# Fitting a helical minibinder to a DUF4325 domain-containing protein

The site on this DUF4325 domain-containing protein is chemically mixed. Isoleucines and aromatic rings share the surface with serine and threonine hydroxyls and with charges of both signs, so a binder has to cover nonpolar atoms without stranding polar groups away from water. The starting design is a helical minibinder of 76 residues.

Target sequence: MTKIELYNYTGDFAENKDIAKDLRINCIEPNIVNDSVQLDFNNITSATQSFIHALISNVIRINGVDVLDRLYFKNCNDQIKTIINIVVDYVQDGIFIDPEDM

Starting binder sequence: SPSEEAEEILFDLGFALFAIKDDEDWEAKAQELLERFAPYLVEHGLEDMVERIVEAAVESDSFDEFREKFREVLAQ

Folding the sequences together gives this model.
């Protein structure tokens, strides 16, 4: 299991899409095919949808929904849980985020 | 209409507000979120849209309703 402490990369406000993309490509994708990854939100007080989307959406899209059995979200506050759940639902439903469709 | 980056900033703000709107201390959390977003809002000249985004988030009972209201705000 690969463990990622997000606070060490983002501070308490997880908003930077470039940080999320780097974590996805360098830490999640290499370790999720044959193993598990834990995303630790300890000390994260808020996150943006664009950060969460950049972090996990392509992981789920490329590896299929069964990857959620190997992708763990730890120490999330209620805001972050809500954002993650909505992002995951949209990826599973194949919904394109078009401003006109929003 | 806002640029693609401006739309994303507004959507991120509205989404974050929607996610906390039913919390007991939601007003304090909303103020903190607005303070955190302020540099992005100022950089893109979006301050005048904030009240409508807050209204869209708080008045929505579901995420699908929020998405509809958000689209209406952008159309103005």
């Amino acid at each position: 299991m690969t463990k990622i402490e997000l606070y060490n990369y983002t501070g308490d406000f997880a908003e930077n899409k470039d940080i999320a993309k780097d974590l996805r490509i360098n830490c999640i994708e290499p370790n999720i095919v044959n193993d598990s990854v834990q995303l630790d939100f300890n000390n994260i007080t808020s996150a943006t949808q664009s950060f969460i989307h950049a972090l996990i959406s392509n992981v789920i899209r490329i590896n299929g929904v069964d990857v959620l059995d190997r992708l763990y979200f730890k120490n999330c506050n209620d805001q972050i849980k809500t954002i993650i759940n909505i992002v995951v639902d949209y990826v599973q439903d194949g919904i394109f985020i078009d401003p006109e469709d929003m | 209409s806002p640029s693609e980056e401006a739309e994303e900033i507004l959507f991120d703000l509205g989404f974050a507000l929607f996610a906390i709107k039913d919390d007991e201390d939601w007003e304090a959390k909303a103020q903190e979120l607005l303070e955190r977003f302020a540099p992005y809002l100022v950089e893109h000249g979006l301050e005048d849209m904030v009240e409508r985004i807050v209204e869209a988030a708080v008045e929505s009972d579901s995420f699908d309703e929020f998405r509809e209201k958000f689209r209406e705000v952008l159309a103005q």

All structures and binding outcomes described here come from computation, and none is measured. Each mutant is built on the current lead and compared with it, beginning with the starting design.

## 1. I20V+R36E+R71M

The modelled interaction gets weaker with I20V+R36E+R71M. In binder helix 2, Glu36 still lies against target Phe13, but loses the arginine's salt bridge to target Asp12 and hydrogen bonds to Ser46 instead of Thr45. Binder Val20 keeps the contact with target Gln79, while Met71 gives up a faint one with Met102. Charge reversal near an aspartate is a plausible cause, though it is not tested alone.

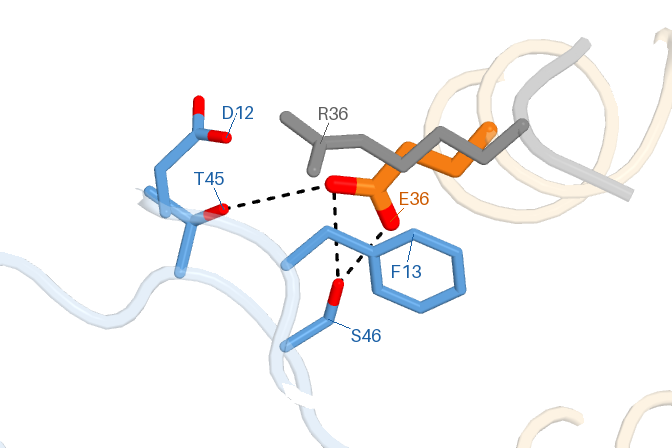
R36E near target Asp12, Phe13, Thr45 and Ser46, with the old side chain gray, the new one orange and target residues blue. Throughout, dashed lines are the polar contacts of just the one model drawn; some don't hold up in repeat predictions, and the text doesn't count them.

## 2. F37M

The F37M mutant is predicted to bind more weakly, so the starting design remains the current lead. Phe37 in binder helix 2 rests against target Phe13 and Thr48, whereas methionine only grazes Phe13. Binder Leu33 and Tyr40 gain packing against target Phe13 and Glu15, respectively, and binder Phe11 loses target Met102. The gains apparently do not make up for the missing ring.

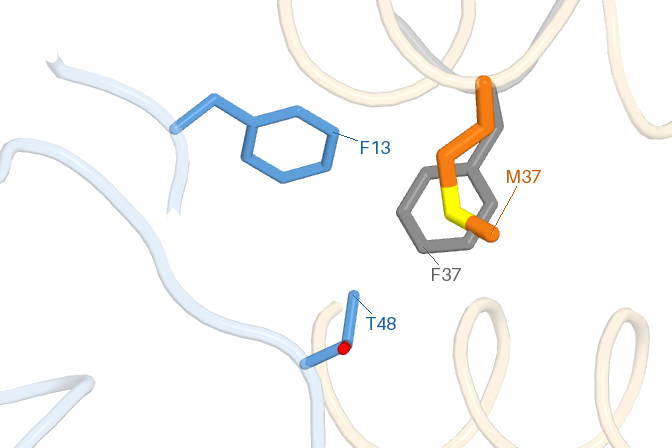
F37M beside target Phe13 and Thr48.

## 3. F37M+Y40K+I53L+S60A

The calculation favors F37M+Y40K+I53L+S60A, which becomes the current lead. In binder helix 2, Lys40 makes a salt bridge to target Glu15 where tyrosine made a hydrogen bond. Met37 keeps target Phe13 but loses Thr48, and binder Leu53 and Ala60 have no lasting target contact. Elsewhere, binder Asp12 gains a hydrogen bond to target Gln49, Leu33 reaches target Phe13, and Phe11 loses target Met102.

Since F37M alone is disfavored, the benefit presumably depends on its companions. The new charge pair is the most visible candidate, but it is not isolated.

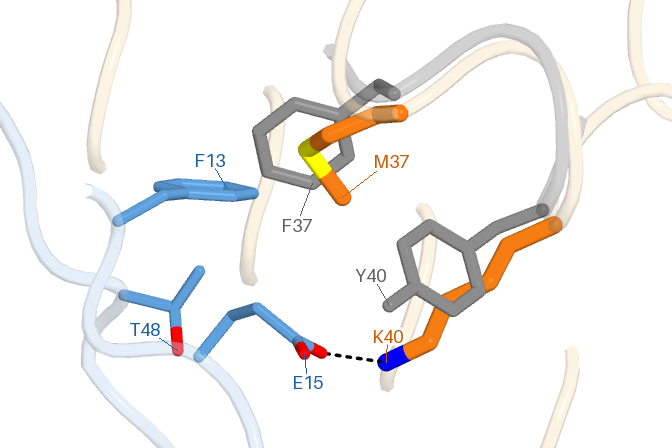
F37M+Y40K with target Phe13, Glu15 and Thr48.

## 4. A16M

With A16M the design is predicted to bind more tightly, and the mutation is carried forward. Ala16 in binder helix 1 scarcely reaches target Ala47 and Gln79. Methionine extends to pack against target Phe13, Ala47 and Thr48, while binder Leu33 loses its contact with Phe13. This single mutation earns the credit, probably because a long, flexible, nonpolar side chain fills space that alanine leaves empty.

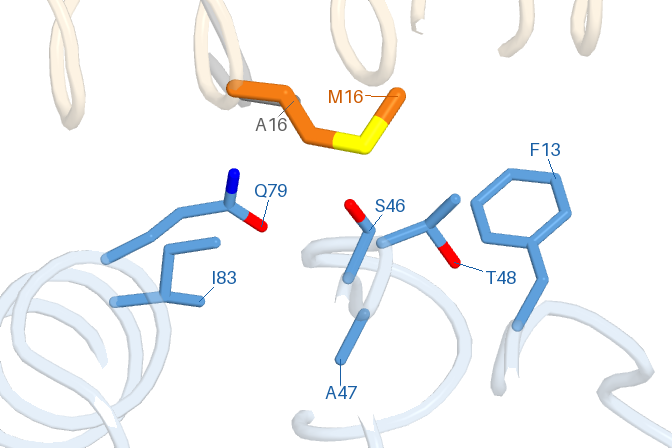
A16M among target Phe13, Ala47, Thr48 and Gln79.

## 5. E7R+L34I+R36K

E7R+L34I+R36K makes the modelled interaction stronger and takes over as the current lead. Binder Lys36 retains the salt bridge to target Asp12 and the packing against Phe13, and restores a hydrogen bond to Thr45 seen in the starting design. In helix 1, Arg7 only brushes target Pro99 and Glu100, where glutamate packed against Pro99. Binder Ile34 stays off the target. Either a better fit of lysine or a more suitable charge near Glu100 could explain the gain.

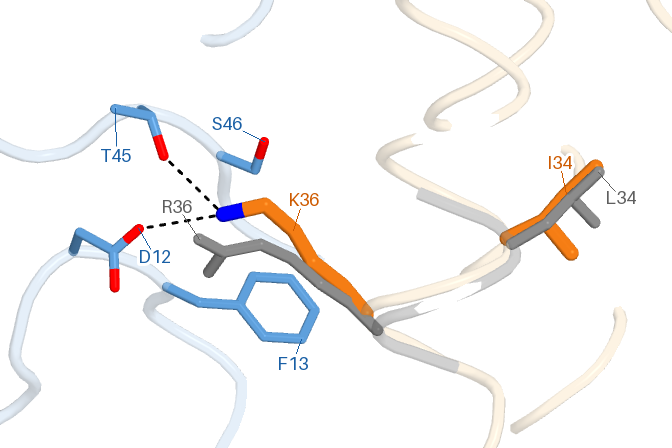
L34I+R36K with target Asp12, Phe13, Thr45 and Ser46.

## 6. R7F+D12N+F18M+R71K

R7F+D12N+F18M+R71K is expected to be a much weaker binder. No reliable bound arrangement emerges, so only the old contacts offer clues. Binder Asp12, in helix 1, hydrogen bonds to target Gln49 and Ser50, including the Ser50 backbone, and a neutral amide may accept such bonds less well than a carboxylate. The mutant also replaces binder Phe18 and Arg71, which lie against target Ile86 and Met102, so the cause remains open.

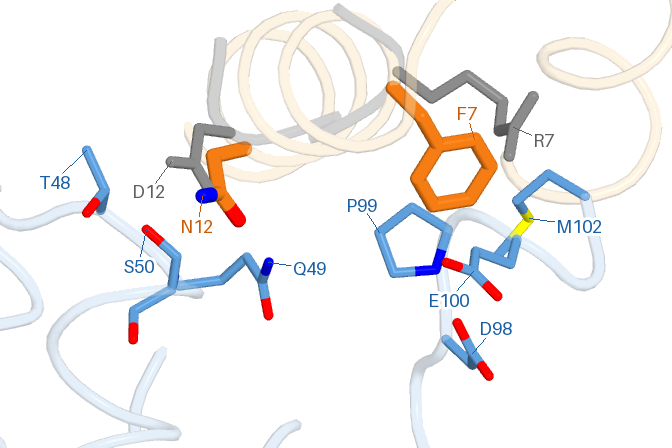
R7F+D12N laid onto the earlier design's pose, near target Thr48, Gln49, Ser50, Pro99 and Glu100.

## 7. M49K+R52P+E72G

Predicted binding is essentially unchanged by M49K+R52P+E72G, and the mutations are not kept. These positions in binder helices 3 and 4 have no persistent target contact before or after. Proline and glycine often destabilize helices, so a neutral result here does not establish that they are harmless to folding.

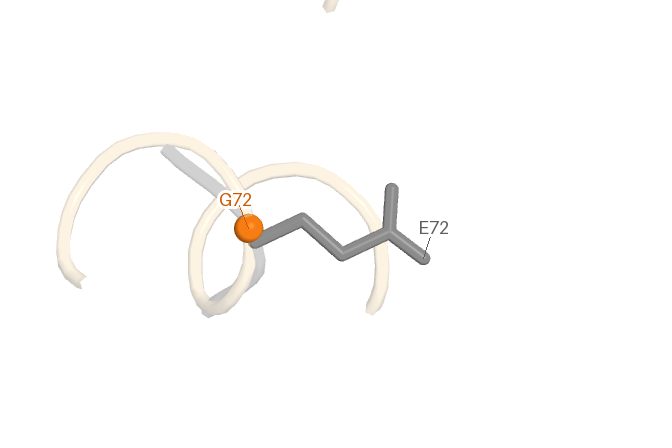
E72G, with no target residue close enough to be drawn.

## 8. E4K+R7Y+F11T+R67W

The calculation strongly disfavors E4K+R7Y+F11T+R67W and cannot place it on the target with confidence. In the current lead, Phe11 of helix 1 covers target Gln49, Ile97 and Met102, and Arg67 of helix 4 lies along Tyr90 and Met102. Binder positions 4 and 7 sit near target Glu100. Threonine may be too small to replace the ring, or tryptophan too bulky to replace a flexible arginine, but their effects cannot be separated.

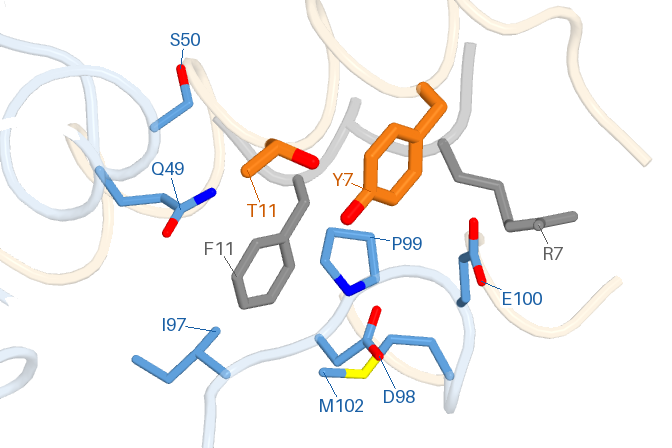
R7Y+F11T superimposed on the earlier design's pose, with target Gln49, Ile97, Pro99, Glu100 and Met102.

## 9. F15Y+F18L+D64S+L74E

For F15Y+F18L+D64S+L74E, the modelled interaction gets far weaker. Phe15 in binder helix 1 nestles against target Gln49, Ile83, Ile86 and Ile97. Tyrosine loses Ile83 and Ile97 and instead contacts target Tyr90, forming a hydrogen bond. Binder Leu18 no longer reaches Ile86, Ser64 loses the aspartate's hydrogen bond to Tyr90, and binder Phe63 trades Tyr90 for target Thr82. Binder Glu74 is off the interface. Poorer coverage of the isoleucines may contribute, although no one mutation can be blamed.

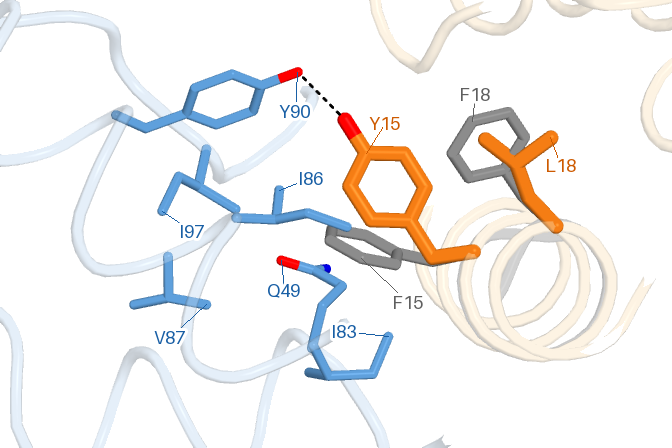
F15Y+F18L beside target Gln49, Ile83, Ile86, Tyr90 and Ile97.

## 10. E4A+E5R+L74A

E4A+E5R+L74A is predicted to bind about as well as the current lead, which stays in place. In binder helix 1, Ala4 removes a negative charge close to target Glu100, but Arg5 introduces a positive one near target Lys17. Trading one repulsion for another may cancel out, or both may matter little. Binder position 74 remains out of contact.

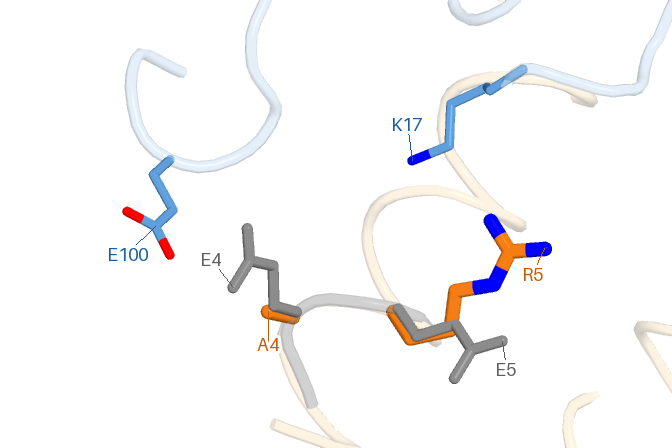
E4A+E5R with target Lys17 and Glu100.

## 11. M16E

M16E alone is predicted to bind far more weakly. Binder Met16 packs against target Phe13, Ala47 and Thr48, whereas the glutamate version has no dependable docked structure. The two side chains are similar in length, which points to chemistry as the cause. Burying a carboxylate here would probably strip away its water without supplying a positive partner.

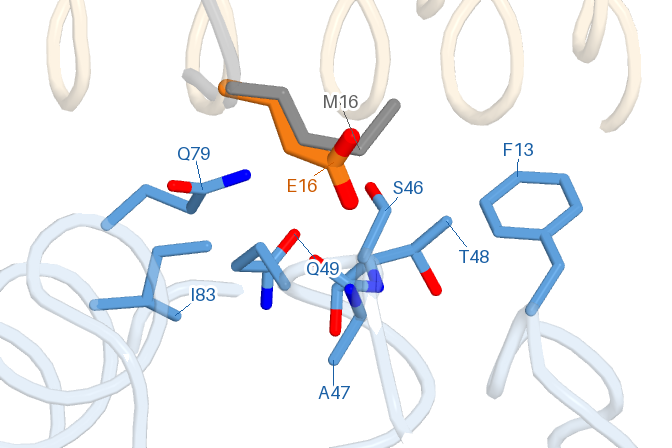
M16E near target Phe13, Ala47, Thr48 and Ile83.

## 12. S3P+F15V+K29Q

The calculation neither favors nor disfavors S3P+F15V+K29Q, and it is not adopted. Binder Val15 keeps target Gln49 but loses Ile83, Ile86 and Ile97, while binder Pro3 and Gln29 do not engage the target. The contacts do not explain why so much lost packing costs so little. At least in this combination, position 15 does not need an aromatic ring.

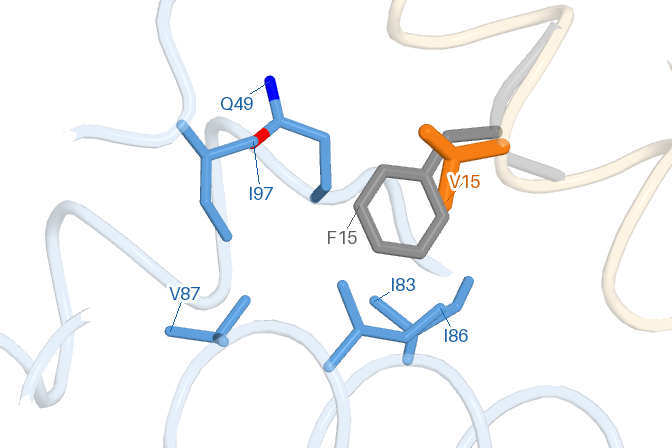
F15V facing target Gln49, Ile83, Ile86 and Ile97.

## 13. D23S+E35R+K40Y+R67K

A much weaker binder is expected from D23S+E35R+K40Y+R67K, and it sits differently on the target. Returning binder position 40 to tyrosine removes the salt bridge to target Glu15. Binder Lys67 leaves target Tyr90 and Met102 for Asp93 and Ile95, forming a salt bridge with Asp93. Binder positions 23 and 35 stay clear of the target. The new salt bridge apparently cannot offset what is lost, and the changed pose makes individual effects hard to assign.

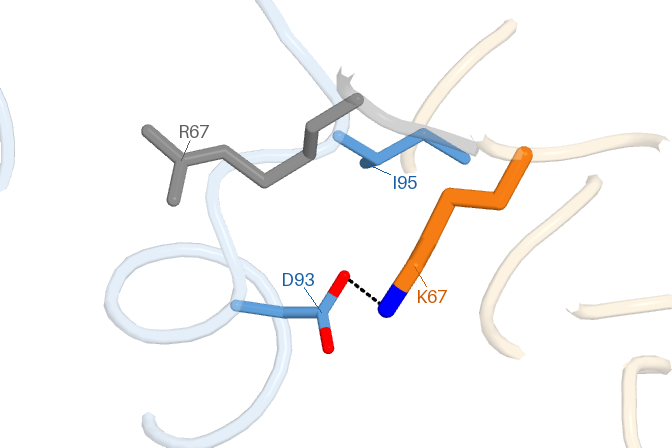
R67K near target Asp93 and Ile95, with the old binder laid onto the new pose.

## 14. E8A+D12S+L33Y

E8A+D12S+L33Y is heavily disfavored by the calculation, with no trustworthy placement on the target. In the current lead, Glu8 of helix 1 forms a salt bridge with target Lys17, and binder Asp12 hydrogen bonds to Gln49 and Ser50. Alanine cannot pair with lysine, and serine is shorter than aspartate and uncharged, so this polar network is probably disrupted. Tyrosine at binder position 33, where leucine just skims target Ser46 and Gln79, could also add crowding.

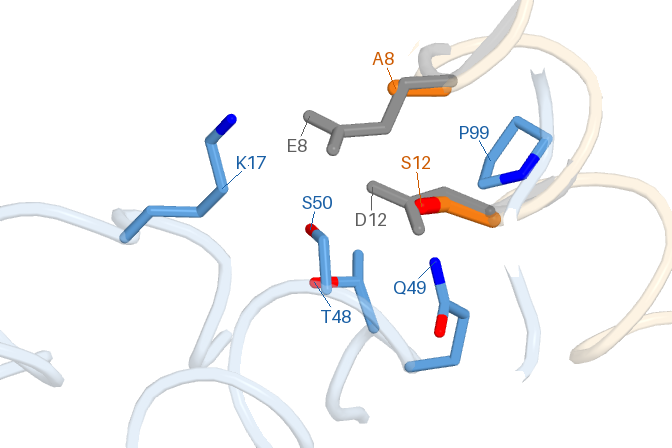
E8A+D12S placed on the earlier design's pose, beside target Lys17, Thr48, Gln49, Ser50 and Pro99.

## 15. E65D

The modelled interaction holds level with E65D, so the current lead keeps Glu65. Neither residue at this helix 4 position makes steady contact with the target, and shortening the side chain preserves its charge.

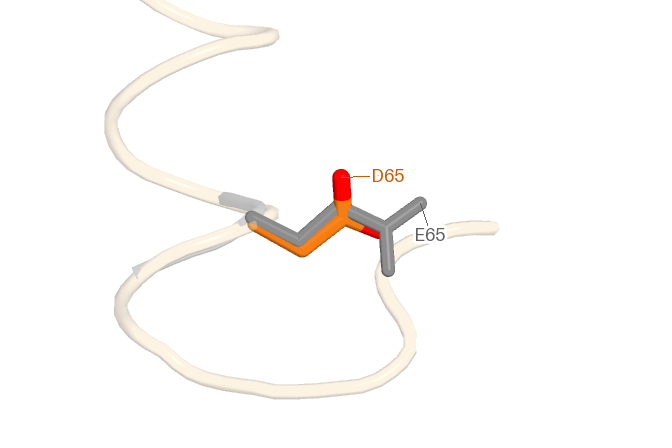
E65D, with no target residue near enough to show.

## 16. E4S+F15Y+K36R

Predicted binding becomes much weaker with E4S+F15Y+K36R. Binder Tyr15 retains target Gln49, Ile83 and Ile86 but loses Ile97. Arg36 keeps target Asp12 and Phe13 but lacks the hydrogen bond to Thr45. Binder Ser4 still touches target Glu100, and Arg7 settles against Pro99. Both mutants containing F15Y fare badly, suggesting that its hydroxyl suits the nonpolar patch poorly, though neither tests it alone.

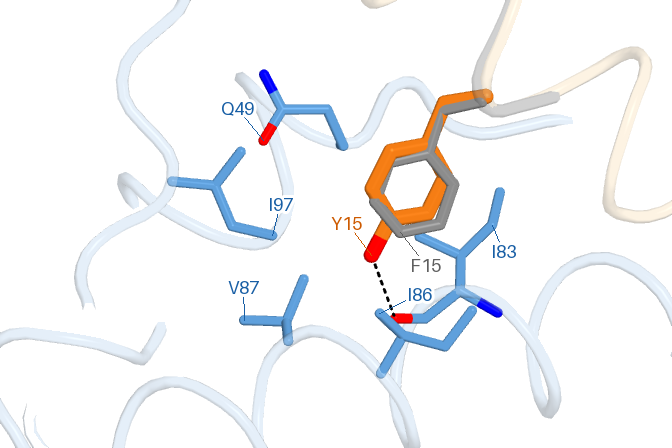
F15Y with target Gln49, Ile83, Ile86, Val87 and Ile97.

## 17. K29Q

K29Q is expected to be a comparable binder and is not carried forward. Neither lysine nor glutamine at this helix 2 position holds a target contact. The result also makes it less likely that K29Q hides a cost of F15V in mutant 12.

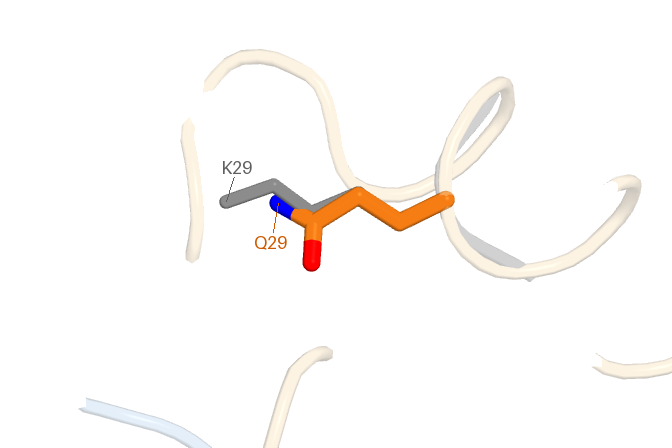
K29Q, with no target residue within drawing range.

## 18. F15S+D64N+R71E

F15S+D64N+R71E weakens the modelled interaction sharply. Binder Ser15 touches only target Gln49. In helix 4, Asn64 loses the hydrogen bond to target Tyr90, and Glu71 loses Met102. Unmutated binder residues suffer too: Asp12 gives up its hydrogen bond to Gln49, and Phe63 separates from target Ile86 and Tyr90. Valine at position 15 sheds the same isoleucine contacts without an evident penalty, so serine's polarity or the helix 4 mutations are likelier causes than reduced size alone.

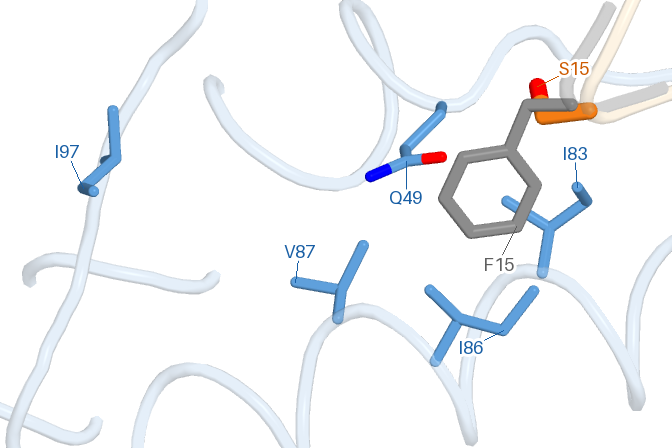
F15S opposite target Gln49, Ile83, Ile86 and Ile97.

## 19. D12L+K36Y+M37W+F70Y

The D12L+K36Y+M37W+F70Y mutant is predicted to bind much more weakly, and its bound position is uncertain. Binder Leu12 cannot reproduce the side-chain hydrogen bonds to target Gln49 and Ser50, and Tyr36 cannot form a salt bridge with target Asp12. Large rings at binder positions 36 and 37 may also crowd target Phe13. Binder Phe70 has only a glancing contact with target Met102 to lose. Several of these changes could contribute.

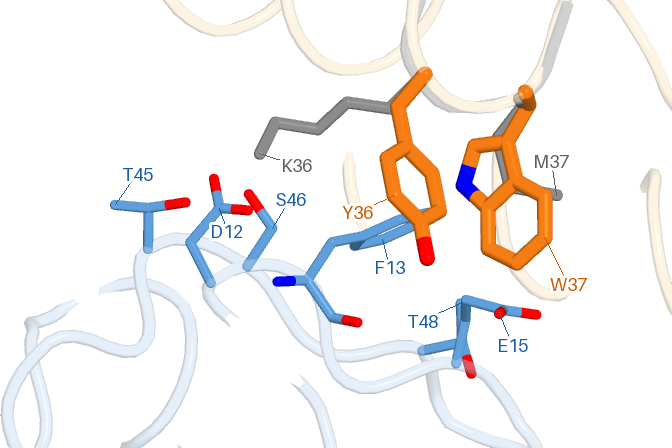
K36Y+M37W overlaid on the earlier design's pose, with target Asp12, Phe13, Glu15, Thr45 and Thr48.

## The final design

The best design overall is mutant 5, which carries E7R+A16M+L34I+R36K+F37M+Y40K+I53L+S60A, accumulated through mutants 3, 4 and 5. It is predicted to bind far more tightly than the starting design, and its interface is modelled with confidence.

Final binder sequence: SPSEEAREILFDLGFMLFAIKDDEDWEAKAQELIEKMAPKLVEHGLEDMVERLVEAAVEADSFDEFREKFREVLAQ

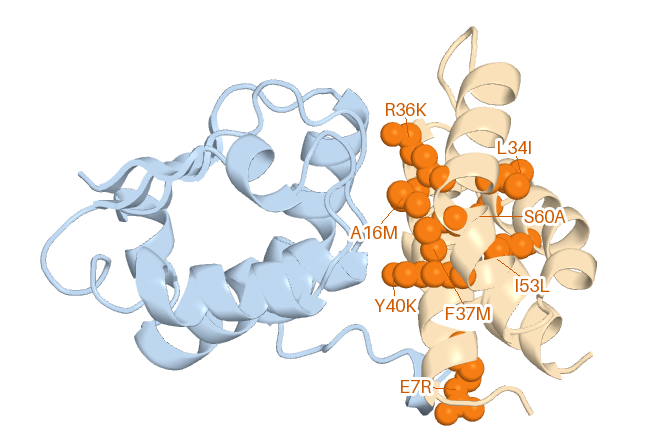
The whole final complex, with the target pale blue, the binder pale orange and side chains that differ from the start as orange spheres.

## What this target wants from a binder

The predictions favor a helix 1 that combines nonpolar packing with well-placed acids. The clearest evidence supports methionine at binder position 16, against target Phe13, Ala47 and Thr48. Binder Phe11, Phe15 and Phe18 together cover target Gln49, Ile83, Ile86, Ile97 and Met102, and valine appears acceptable at position 15. Binder Glu8 pairs with target Lys17, and binder Asp12 hydrogen bonds to Gln49 and Ser50. Every mutant replacing that aspartate is strongly disfavored, although each carries other mutations.

On helix 2, the favored design has lysines at positions 36 and 40, facing target Asp12 and Glu15, and a nonpolar residue at 37 against Phe13. Methionine there is carried along with other mutations and is disfavored by itself. On helix 4, binder Phe63, Asp64 and Arg67 gather around target Tyr90, and Arg71 touches Met102.

The predictions argue most directly against glutamate at binder position 16. Combined mutations also suggest avoiding an acid at 36, a hydroxyl-bearing side chain at 15, a small polar residue at 11 and the loss of the helix 1 acids at 8 and 12. Mutants that change only positions away from the target bring no predicted gain.